# Side-chain swaps in an antibody Fv against a CENP-V/GFA domain protein

The target is a CENP-V/GFA domain-containing protein from Pseudomonadota.

Target sequence: MHKIQCQCGKLQGHIEDKGLSSRVICYCADCQAFARYLERADKVLDAHGGTEILQVAQPRIKFTQGAEHLAIMRLSEKGLFRWYSSCCNTPLGNTLSNPKLSFIGLIHSSLDASRIEQDFGNKIAKVNVASATGTPKPEQTGLMGTILRFIGMIISARISGRYKRSPLFTQAGEPVAPVTVLSREQRKTLKYGDGRGQAAQK

Starting Fv, numbered sequentially along each chain: VH: EVQLVESGGGLVQPGGSLRLSCAASGYSIYGHHIHWVRQAPGKGLEWVGYNYLKLGDTNYNEKFKGRFTISSDKSKNTAYLQMNSLRAEDTAVYYCSRGENYWILLYWGQGTLVTVSS VL: DIQMTQSPSSLSASVGDRVTITCRASQAISNYLAWYQQKPGKAPKLLIYSASRLVTGVPSRFSGSGSGTDFTLTISSLQPEDFATYYCQEAISPTITFGQGTKVEIK

Computed backbone of the complex, before any changes:
Amino acid sequence: MHKIQCQCGKLQGHIEDKGLSSRVICYCADCQAFARYLERADKVLDAHGGTEILQVAQPRIKFTQGAEHLAIMRLSEKGLFRWYSSCCNTPLGNTLSNPKLSFIGLIHSSLDASRIEQDFGNKIAKVNVASATGTPKPEQTGLMGTILRFIGMIISARISGRYKRSPLFTQAGEPVAPVTVLSREQRKTLKYGDGRGQAAQK
Amino acid sequence: EVQLVESGGGLVQPGGSLRLSCAASGYSIYGHHIHWVRQAPGKGLEWVGYNYLKLGDTNYNEKFKGRFTISSDKSKNTAYLQMNSLRAEDTAVYYCSRGENYWILLYWGQGTLVTVSS
Amino acid sequence: DIQMTQSPSSLSASVGDRVTITCRASQAISNYLAWYQQKPGKAPKLLIYSASRLVTGVPSRFSGSGSGTDFTLTISSLQPEDFATYYCQEAISPTITFGQGTKVEIK
Repeated sequence: MHKIQCQCGKLQGHIEDKGLSSRVICYCADCQAFARYLERADKVLDAHGGTEILQVAQPRIKFTQGAEHLAIMRLSEKGLFRWYSSCCNTPLGNTLSNPKLSFIGLIHSSLDASRIEQDFGNKIAKVNVASATGTPKPEQTGLMGTILRFIGMIISARISGRYKRSPLFTQAGEPVAPVTVLSREQRKTLKYGDGRGQAAQK
Repeated sequence: EVQLVESGGGLVQPGGSLRLSCAASGYSIYGHHIHWVRQAPGKGLEWVGYNYLKLGDTNYNEKFKGRFTISSDKSKNTAYLQMNSLRAEDTAVYYCSRGENYWILLYWGQGTLVTVSS
Repeated sequence: DIQMTQSPSSLSASVGDRVTITCRASQAISNYLAWYQQKPGKAPKLLIYSASRLVTGVPSRFSGSGSGTDFTLTISSLQPEDFATYYCQEAISPTITFGQGTKVEIK
């Protein structure tokens, strides 16, 4: 089993061994903004603004302690649910709002870097490279394989009914924590730059 | 270890003002909701409001709007509750609390007593 | 504004008894309900969040159930240390409302 842990150690869990997985670096502006929202850009983003993500089906995740620290935000009303630990603001992962589409993109900040290759392989796709920072920009790779595994894990979890075992949603299909949605001004601040210096306004 | 310590309570006459402090340690208040909750002697819990410094977000129980102001100072890692035009019914123990996922109140201070009496 | 009504206002029970406290919201609040325990002279302690989820370290004799408007806190076998006042709390967002409290006295 692969460990999941927030930076302060209060939220802990694991990923069960069986199932499809994809390793992906996503360079999109929304993933970059999420890291800035949590003030974890220096630890999460690579030199080109990429976030390393492990995609798995949600039912593979078990939290063993500290689930009271789970928190959710959205950058906009239509954005992904962006999960983090409220105890230390560790980014955890991204999901759709529909619990029947039962995948999660787990962010590397909560995973065991020493075991990630052993547990999930060394092939890492790169996607959304047009939004990458710096030069030269990374080349997009592995997109088709990533899409196929994504479809496969969603279909498998839905047909088997295992999506109902997700630790992220209730049996009624509601998220286990309230969702914070940013205003347009708040999102613009994160896109404009590091929002830490602009929070002084009351 | 997360700790919250309230201070600034005491005796004040009706119509007076008082500022309560909530000193936080073991974490930065910048990225967390800080709530104020009060409890009159022998009565239940009553939410006053919160401040979330990172996003400049402050909300109040409508009952206190206009008389009470919640603010925070990042450099001192301290939240404040300014209470004006105090009345006898404002006599209570005042708690600060750190919200986890903003609405569950996991960490609490021990409270500070405010007595409004002539 | 959402009103939270707890029942009963107080109860007396013996060690080992099963205790049930109810909380009713004036409108649907989904699963956004928490339960707190408060002992005399102490700050409240969070027991349960999201209606039914136990905070790490809280004894398993505590459980919560319900959704929408009707919620229940159950203590399966009351212990001497469970003498306290219990509060429900909604946080559908962005406001917080507490119930009036239920005092549990141990005979």

Everything said here about binding is inferred from structures that are themselves predicted, and nothing has been measured.

## VH Glu100Phe

VH Glu100, in CDR-H3, lies against target His69 and hydrogen-bonds to it and to target Ser86. With phenylalanine here, predicted binding is greatly reduced, and the starting design remains the running best. The variant has no reliable docked position. A bulky ring that cannot accept these hydrogen bonds is probably a poor fit for so polar a site.

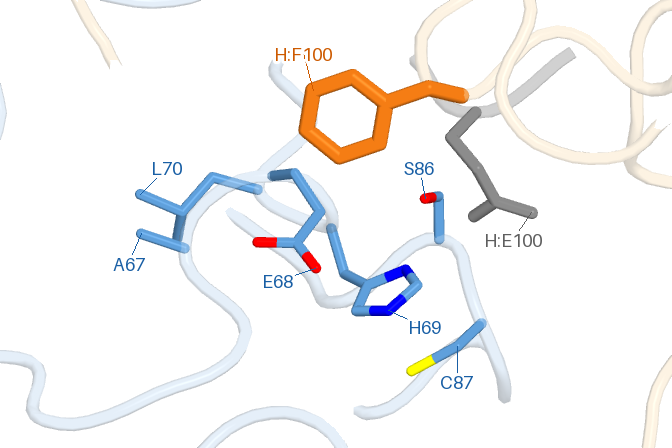
VH Glu100Phe near target His69 and Ser86, with the old side chain gray, the new one orange and target residues blue. In every panel, a dashed line is a polar contact in that particular model; only those that persist from model to model count as bonds in the text.

## VL Tyr32Ser

The ring of VL Tyr32, in CDR-L1, rests on target Pro178. The serine variant is predicted to bind far more weakly and is dropped. Its placement on the target is uncertain, but aromatic faces stack well on proline, and serine is likely too small to replace that surface.

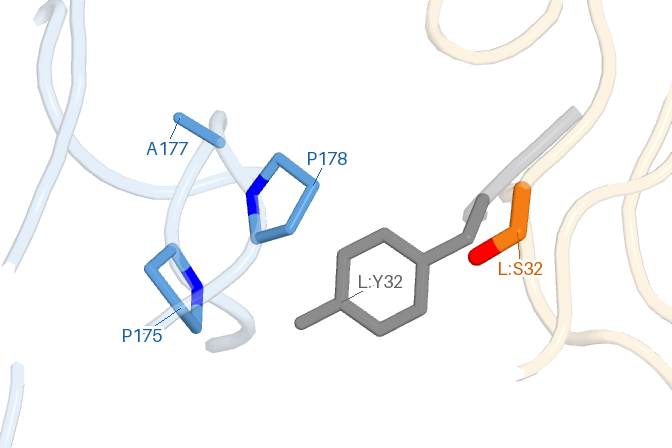
VL Tyr32Ser beside target Pro175, Ala177 and Pro178.

## VH Tyr52Leu/Trp103Phe

VH Tyr52, in CDR-H2, hydrogen-bonds to target Tyr37, while VH Trp103, in CDR-H3, packs against target Pro178. Predicted affinity decreases sharply, so neither swap is kept. No convincing complex emerges. Leucine lacks the hydroxyl and phenylalanine offers a smaller ring, and either loss could be responsible.

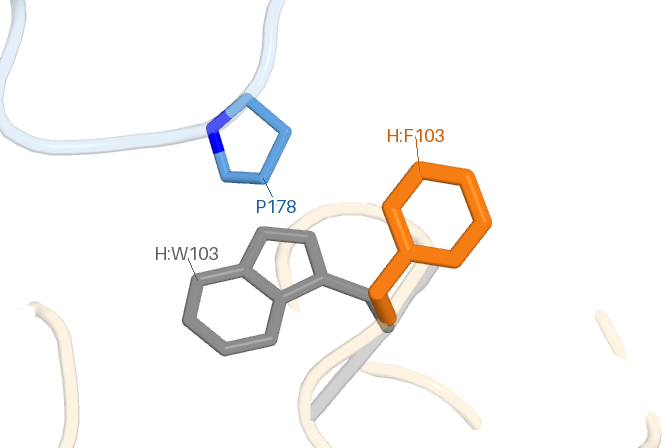
VH Trp103Phe next to target Pro178.

## VH Tyr102Arg

VH Tyr102 is another CDR-H3 aromatic lying on target Pro178. Predicted binding is improved by arginine, and this variant becomes the running best. The new side chain only grazes target Val179 and Thr180, which does not really explain the gain. Perhaps a flexible polar residue is easier to accommodate where other rings already cover the proline.

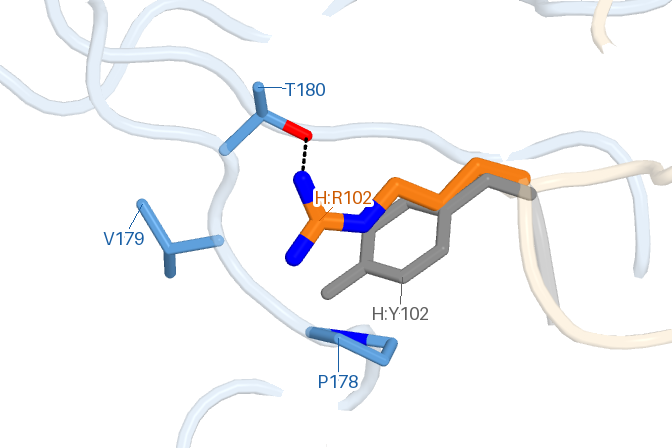
VH Tyr102Arg alongside target Pro178, Val179 and Thr180.

## VH Arg102Gly with VL Tyr49Glu/Thr56Gly

VH Arg102 brushes target Val179 and Thr180. VL Tyr49, a framework residue, packs on target Ala67 and Glu68 and hydrogen-bonds to their backbone. VL Thr56, in CDR-L2, hydrogen-bonds to target Glu68 and the Gly66 backbone.

The combination is predicted to be strongly deleterious and is discarded. The Fv no longer docks with any confidence. A carboxylate at VL 49 could be repelled by target Glu68, and glycine at VL 56 gives up a hydroxyl, but the swaps cannot be judged separately.

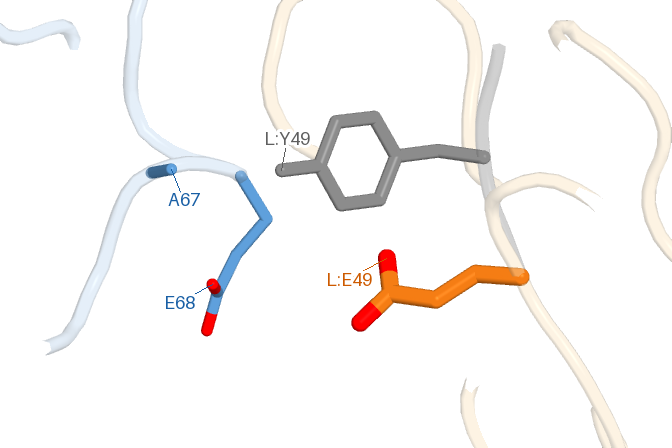
VL Tyr49Glu beside target Ala67 and Glu68.

## VH Gly31Ser/Asp57Glu/Asn101Gly

VH Gly31, in CDR-H1, just reaches target Asn89, and VH Asp57, in CDR-H2, has no persistent contact. VH Asn101, in CDR-H3, hydrogen-bonds to the backbone of target Leu70 and packs on target Ala71 and Ala177.

This variant is predicted to bind more tightly and takes over as the running best. VH Ser31, Glu57 and Gly101 only skim target Asn89, Gln186 and Ser86, respectively. However, VH Trp103 gains packing on target Ala177, and VH Ile104 on target Glu68. Removing the asparagine may let CDR-H3 settle closer, though the credit belongs to the set.

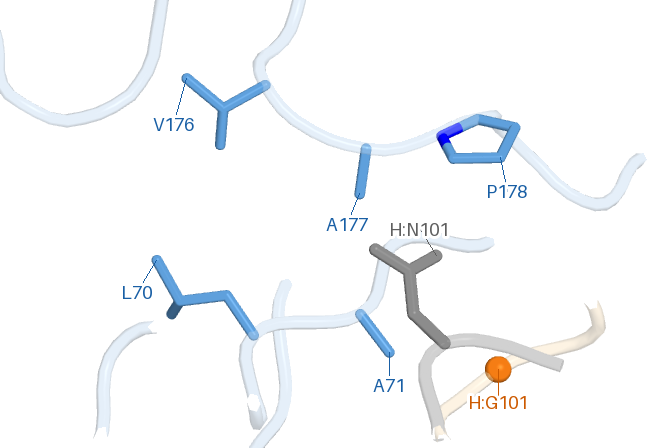
VH Asn101Gly among target Leu70, Ala71, Ala177 and Pro178.

## VH Gly99Ala/Leu106Tyr with VL Pro94Ser

VH Leu106, in CDR-H3, is in marginal contact with target Glu68 and His69. VH Gly99 and VL Pro94, the latter in CDR-L3, make no steady contact. Predicted affinity increases, and all three swaps are carried forward.

VH Tyr106 now packs on target Glu68 and His69, VH Ala99 grazes target Ser86, and VL Ser94 stays clear. The rest of CDR-H3 adjusts: Glu100 trades its hydrogen bond to target Ser86 for packing, the Gly101 backbone bonds to that serine, and Arg102 packs on target Pro178. VH Trp103 and Ile104 lose their recently gained contacts. Tyrosine's broader surface against the short target helix is a plausible contributor, although it is not tested alone.

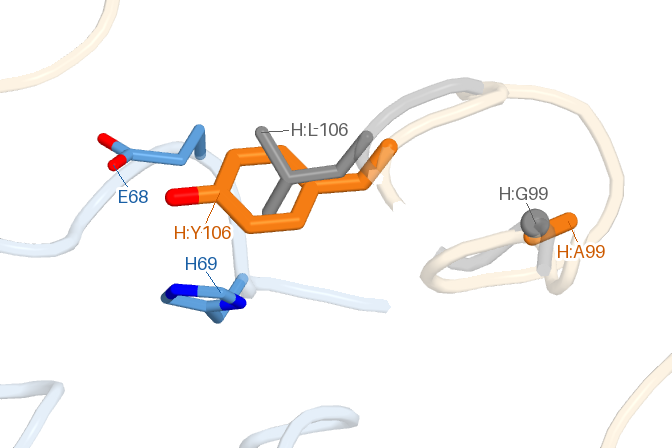
VH Leu106Tyr and Gly99Ala, shown with target Glu68 and His69.

## VH Tyr30Trp/Leu55Ser with VL Tyr49Leu

VH Tyr30, in CDR-H1, leans on target Glu39. VH Leu55, in CDR-H2, packs against target Tyr37, Leu182 and Gln186, with a backbone hydrogen bond to the last. VL Tyr49 still packs on target Ala67 and Glu68 and bonds to their backbone.

Here predicted binding is much reduced, leaving the running best as it is. With no dependable complex to inspect, the cause is open. Serine removes a hydrophobic contact, leucine removes the tyrosine's ring and hydroxyl, and tryptophan may be too bulky.

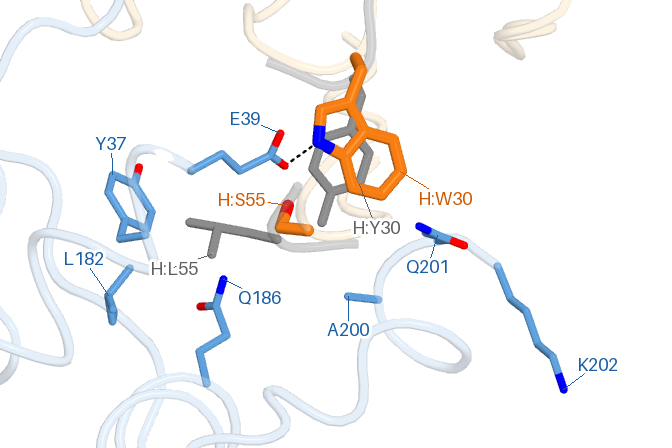
VH Leu55Ser and Tyr30Trp near target Tyr37, Glu39, Leu182 and Gln186.

## VH Trp103Phe

VH Trp103 still sits on target Pro178, and this time it is changed alone. The variant is predicted to bind much more weakly and is set aside. It too lacks a well-defined binding position, suggesting that a plain phenyl ring cannot stand in for the larger, more polar indole. This swap could by itself account for the earlier result with VH Tyr52Leu/Trp103Phe.

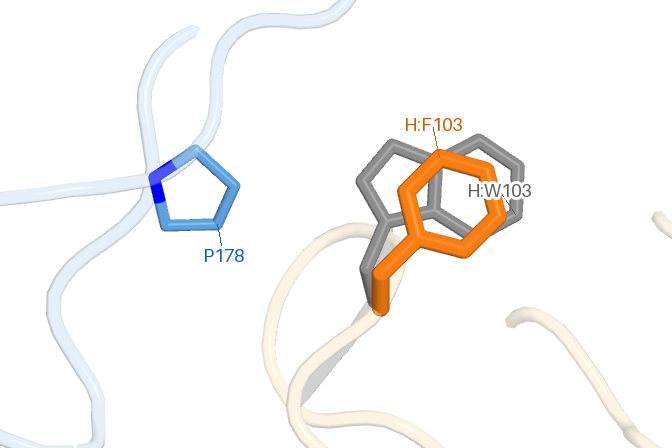
VH Trp103Phe, as a single swap, at target Pro178.

## VH Gly101Asn/Trp103Tyr with VL Ser30Gly

The VH Gly101 backbone hydrogen-bonds to target Ser86, VH Trp103 covers target Pro178, and VL Ser30, in CDR-L1, lightly touches target Glu174. Predicted affinity decreases, and the swaps are not retained.

VH Tyr103 keeps the proline contact, and VL Gly30 stays near target Glu174. VH Asn101 regains its bond to the target Leu70 backbone and packs on target Ala71 and Pro178. VH Glu100 takes over hydrogen bonding to target Ser86, while VH Arg102 loses its packing on the proline. The smaller ring or the returning asparagine could explain the decline, though tyrosine appears less disruptive than phenylalanine.

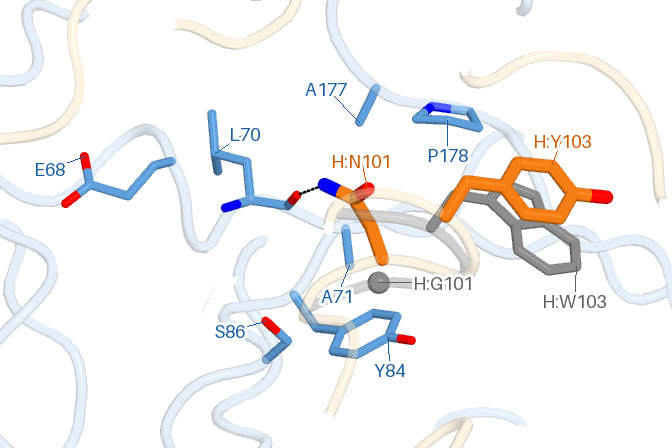
VH Gly101Asn and Trp103Tyr amid target Leu70, Ala71, Ser86 and Pro178.

## VH Glu57Asp with VL Ser50Gly

VH Glu57 just reaches target Gln186, and VL Ser50, in CDR-L2, hydrogen-bonds to the backbone of target Val176. The pair is predicted to be highly deleterious, so the running best stands. Neither new residue holds a contact. Because earlier designs dock with aspartate at VH 57, the lost serine hydroxyl is the likelier cause, but it is not isolated.

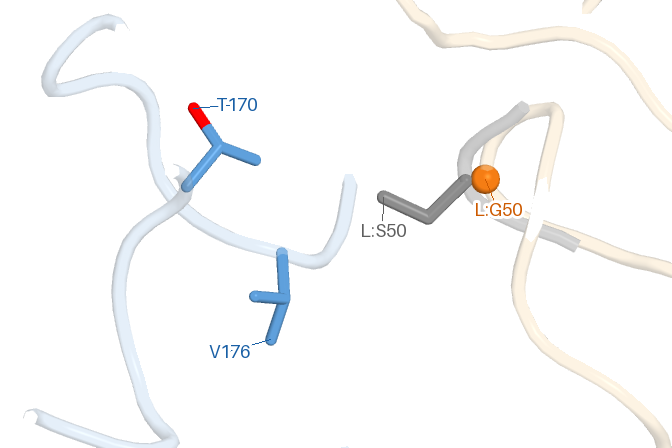
VL Ser50Gly near target Thr170 and Val176.

## VH Ile104Leu with VL Asn31Ser

VH Ile104, in CDR-H3, has no stable contact at this stage. VL Asn31, in CDR-L1, packs on target Thr170 and hydrogen-bonds to the target Pro175 backbone. Predicted binding is improved, making this variant the running best.

VH Leu104 grazes target Glu68, VL Ser31 only brushes target Thr170, and VL Tyr49 loses its bond to the target Ala67 backbone. These sparser contacts do not account for the improvement.

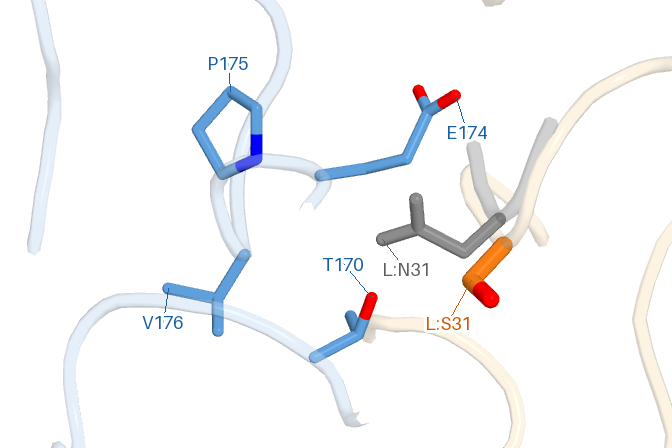
VL Asn31Ser beside target Thr170, Glu174, Pro175 and Val176.

## VL Ser30Gly/Ser93Thr

VL Ser30 now hydrogen-bonds to target Glu174, whereas VL Ser93, in CDR-L3, has no lasting contact. Predicted binding is essentially unchanged, and the running best is retained. VL Gly30 barely meets the glutamate and VL Thr93 stays off the target. Neighboring VL Ser31 picks up hydrogen bonding to target Glu174, which probably compensates.

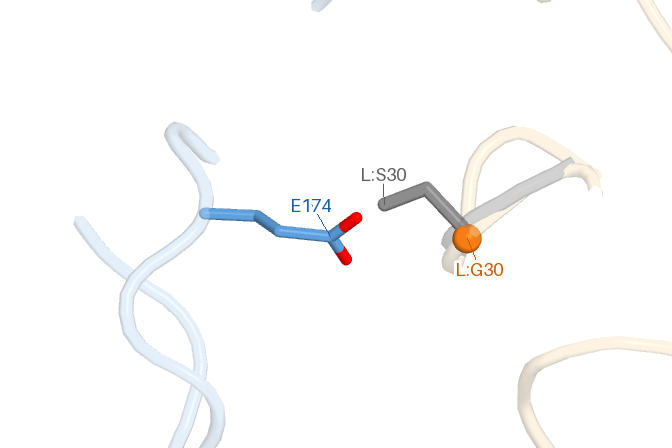
VL Ser30Gly, from the paired swap, near target Glu174.

## VL Ser30Gly

The serine that bonds to target Glu174 is now swapped by itself. The change is predicted to be neutral and is not adopted. Again the glycine makes only slight contact, and VL Ser31 engages the glutamate through its side chain and backbone. Either serine seems able to serve this acidic residue.

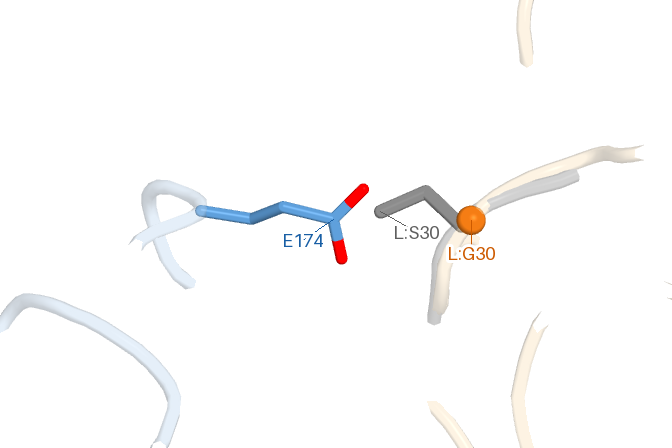
VL Ser30Gly alone, next to target Glu174.

## VH Ile34Met with VL Ser52Asp

Neither VH Ile34, in CDR-H1, nor VL Ser52, in CDR-L2, steadily touches the target. Predicted affinity stays about level, so both swaps are left behind. The replacements also lie off the interface, which likely explains the indifference. Elsewhere, VL Arg53 gains a hydrogen bond to the target Pro167 backbone, and VH Arg102 loses one it has formed with the target Val179 backbone.

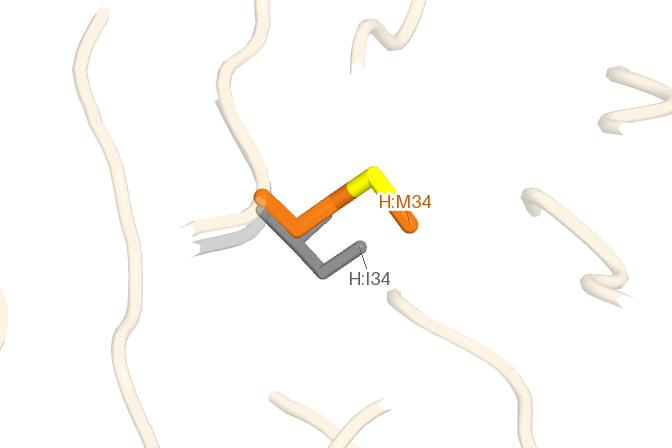
VH Ile34Met, with no target residue near enough to draw.

## VH Thr58Ile

VH Thr58, in CDR-H2, has no regular partner on the target. The variant is predicted to bind about as tightly as the running best, which stays in place. Isoleucine finds no partner either. The same exchange of bonds at VL Arg53 and VH Arg102 recurs, suggesting near-equivalent arrangements of these flexible side chains.

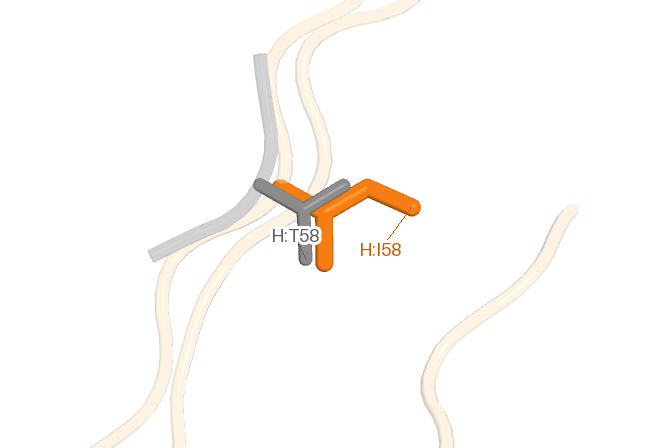
VH Thr58Ile, too far from the target for any of its residues to appear.

## The final design

The best design overall carries VH Gly31Ser/Asp57Glu/Gly99Ala/Asn101Gly/Tyr102Arg/Ile104Leu/Leu106Tyr and VL Asn31Ser/Pro94Ser. It is predicted to bind far more tightly than the starting Fv, with a confidently modelled interface.

Final Fv: VH: EVQLVESGGGLVQPGGSLRLSCAASGYSIYSHHIHWVRQAPGKGLEWVGYNYLKLGETNYNEKFKGRFTISSDKSKNTAYLQMNSLRAEDTAVYYCSRAEGRWLLYYWGQGTLVTVSS VL: DIQMTQSPSSLSASVGDRVTITCRASQAISSYLAWYQQKPGKAPKLLIYSASRLVTGVPSRFSGSGSGTDFTLTISSLQPEDFATYYCQEAISSTITFGQGTKVEIK

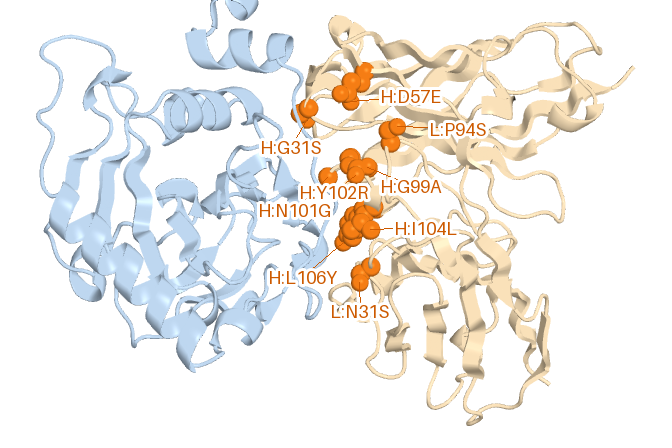
The final complex, with the target pale blue, the Fv pale orange and side chains that differ from the start as orange spheres.

## What this target wants from a binder

The predictions favor large aromatics around target Pro178, namely tryptophan at VH 103 and tyrosine at VL 32, with arginine preferred to tyrosine at VH 102. At target His69 and Ser86 they favor glutamate at VH 100. These preferences have the firmest support, since each rests on a single swap. Glycine at VH 101 and tyrosine at VH 106 also suit this region, though each arrives in a group.

Evidence from combined swaps favors keeping VL Tyr49 and Thr56 around target Glu68, and VL Ser50 on the target Val176 backbone. It likewise supports the hydrogen-bonding VH Tyr52 and hydrophobic VH Leu55 near target Tyr37.

The predictions argue against shrinking the rings on the proline or putting phenylalanine in the polar VH 100 site and, less firmly, against stripping hydroxyls that bond to the target backbone. They leave more freedom at VL 30, where a neighbor can compensate, and at the noncontacting VH 34, VH 58, VL 52 and VL 93, where the swaps tried make no appreciable difference to predicted binding.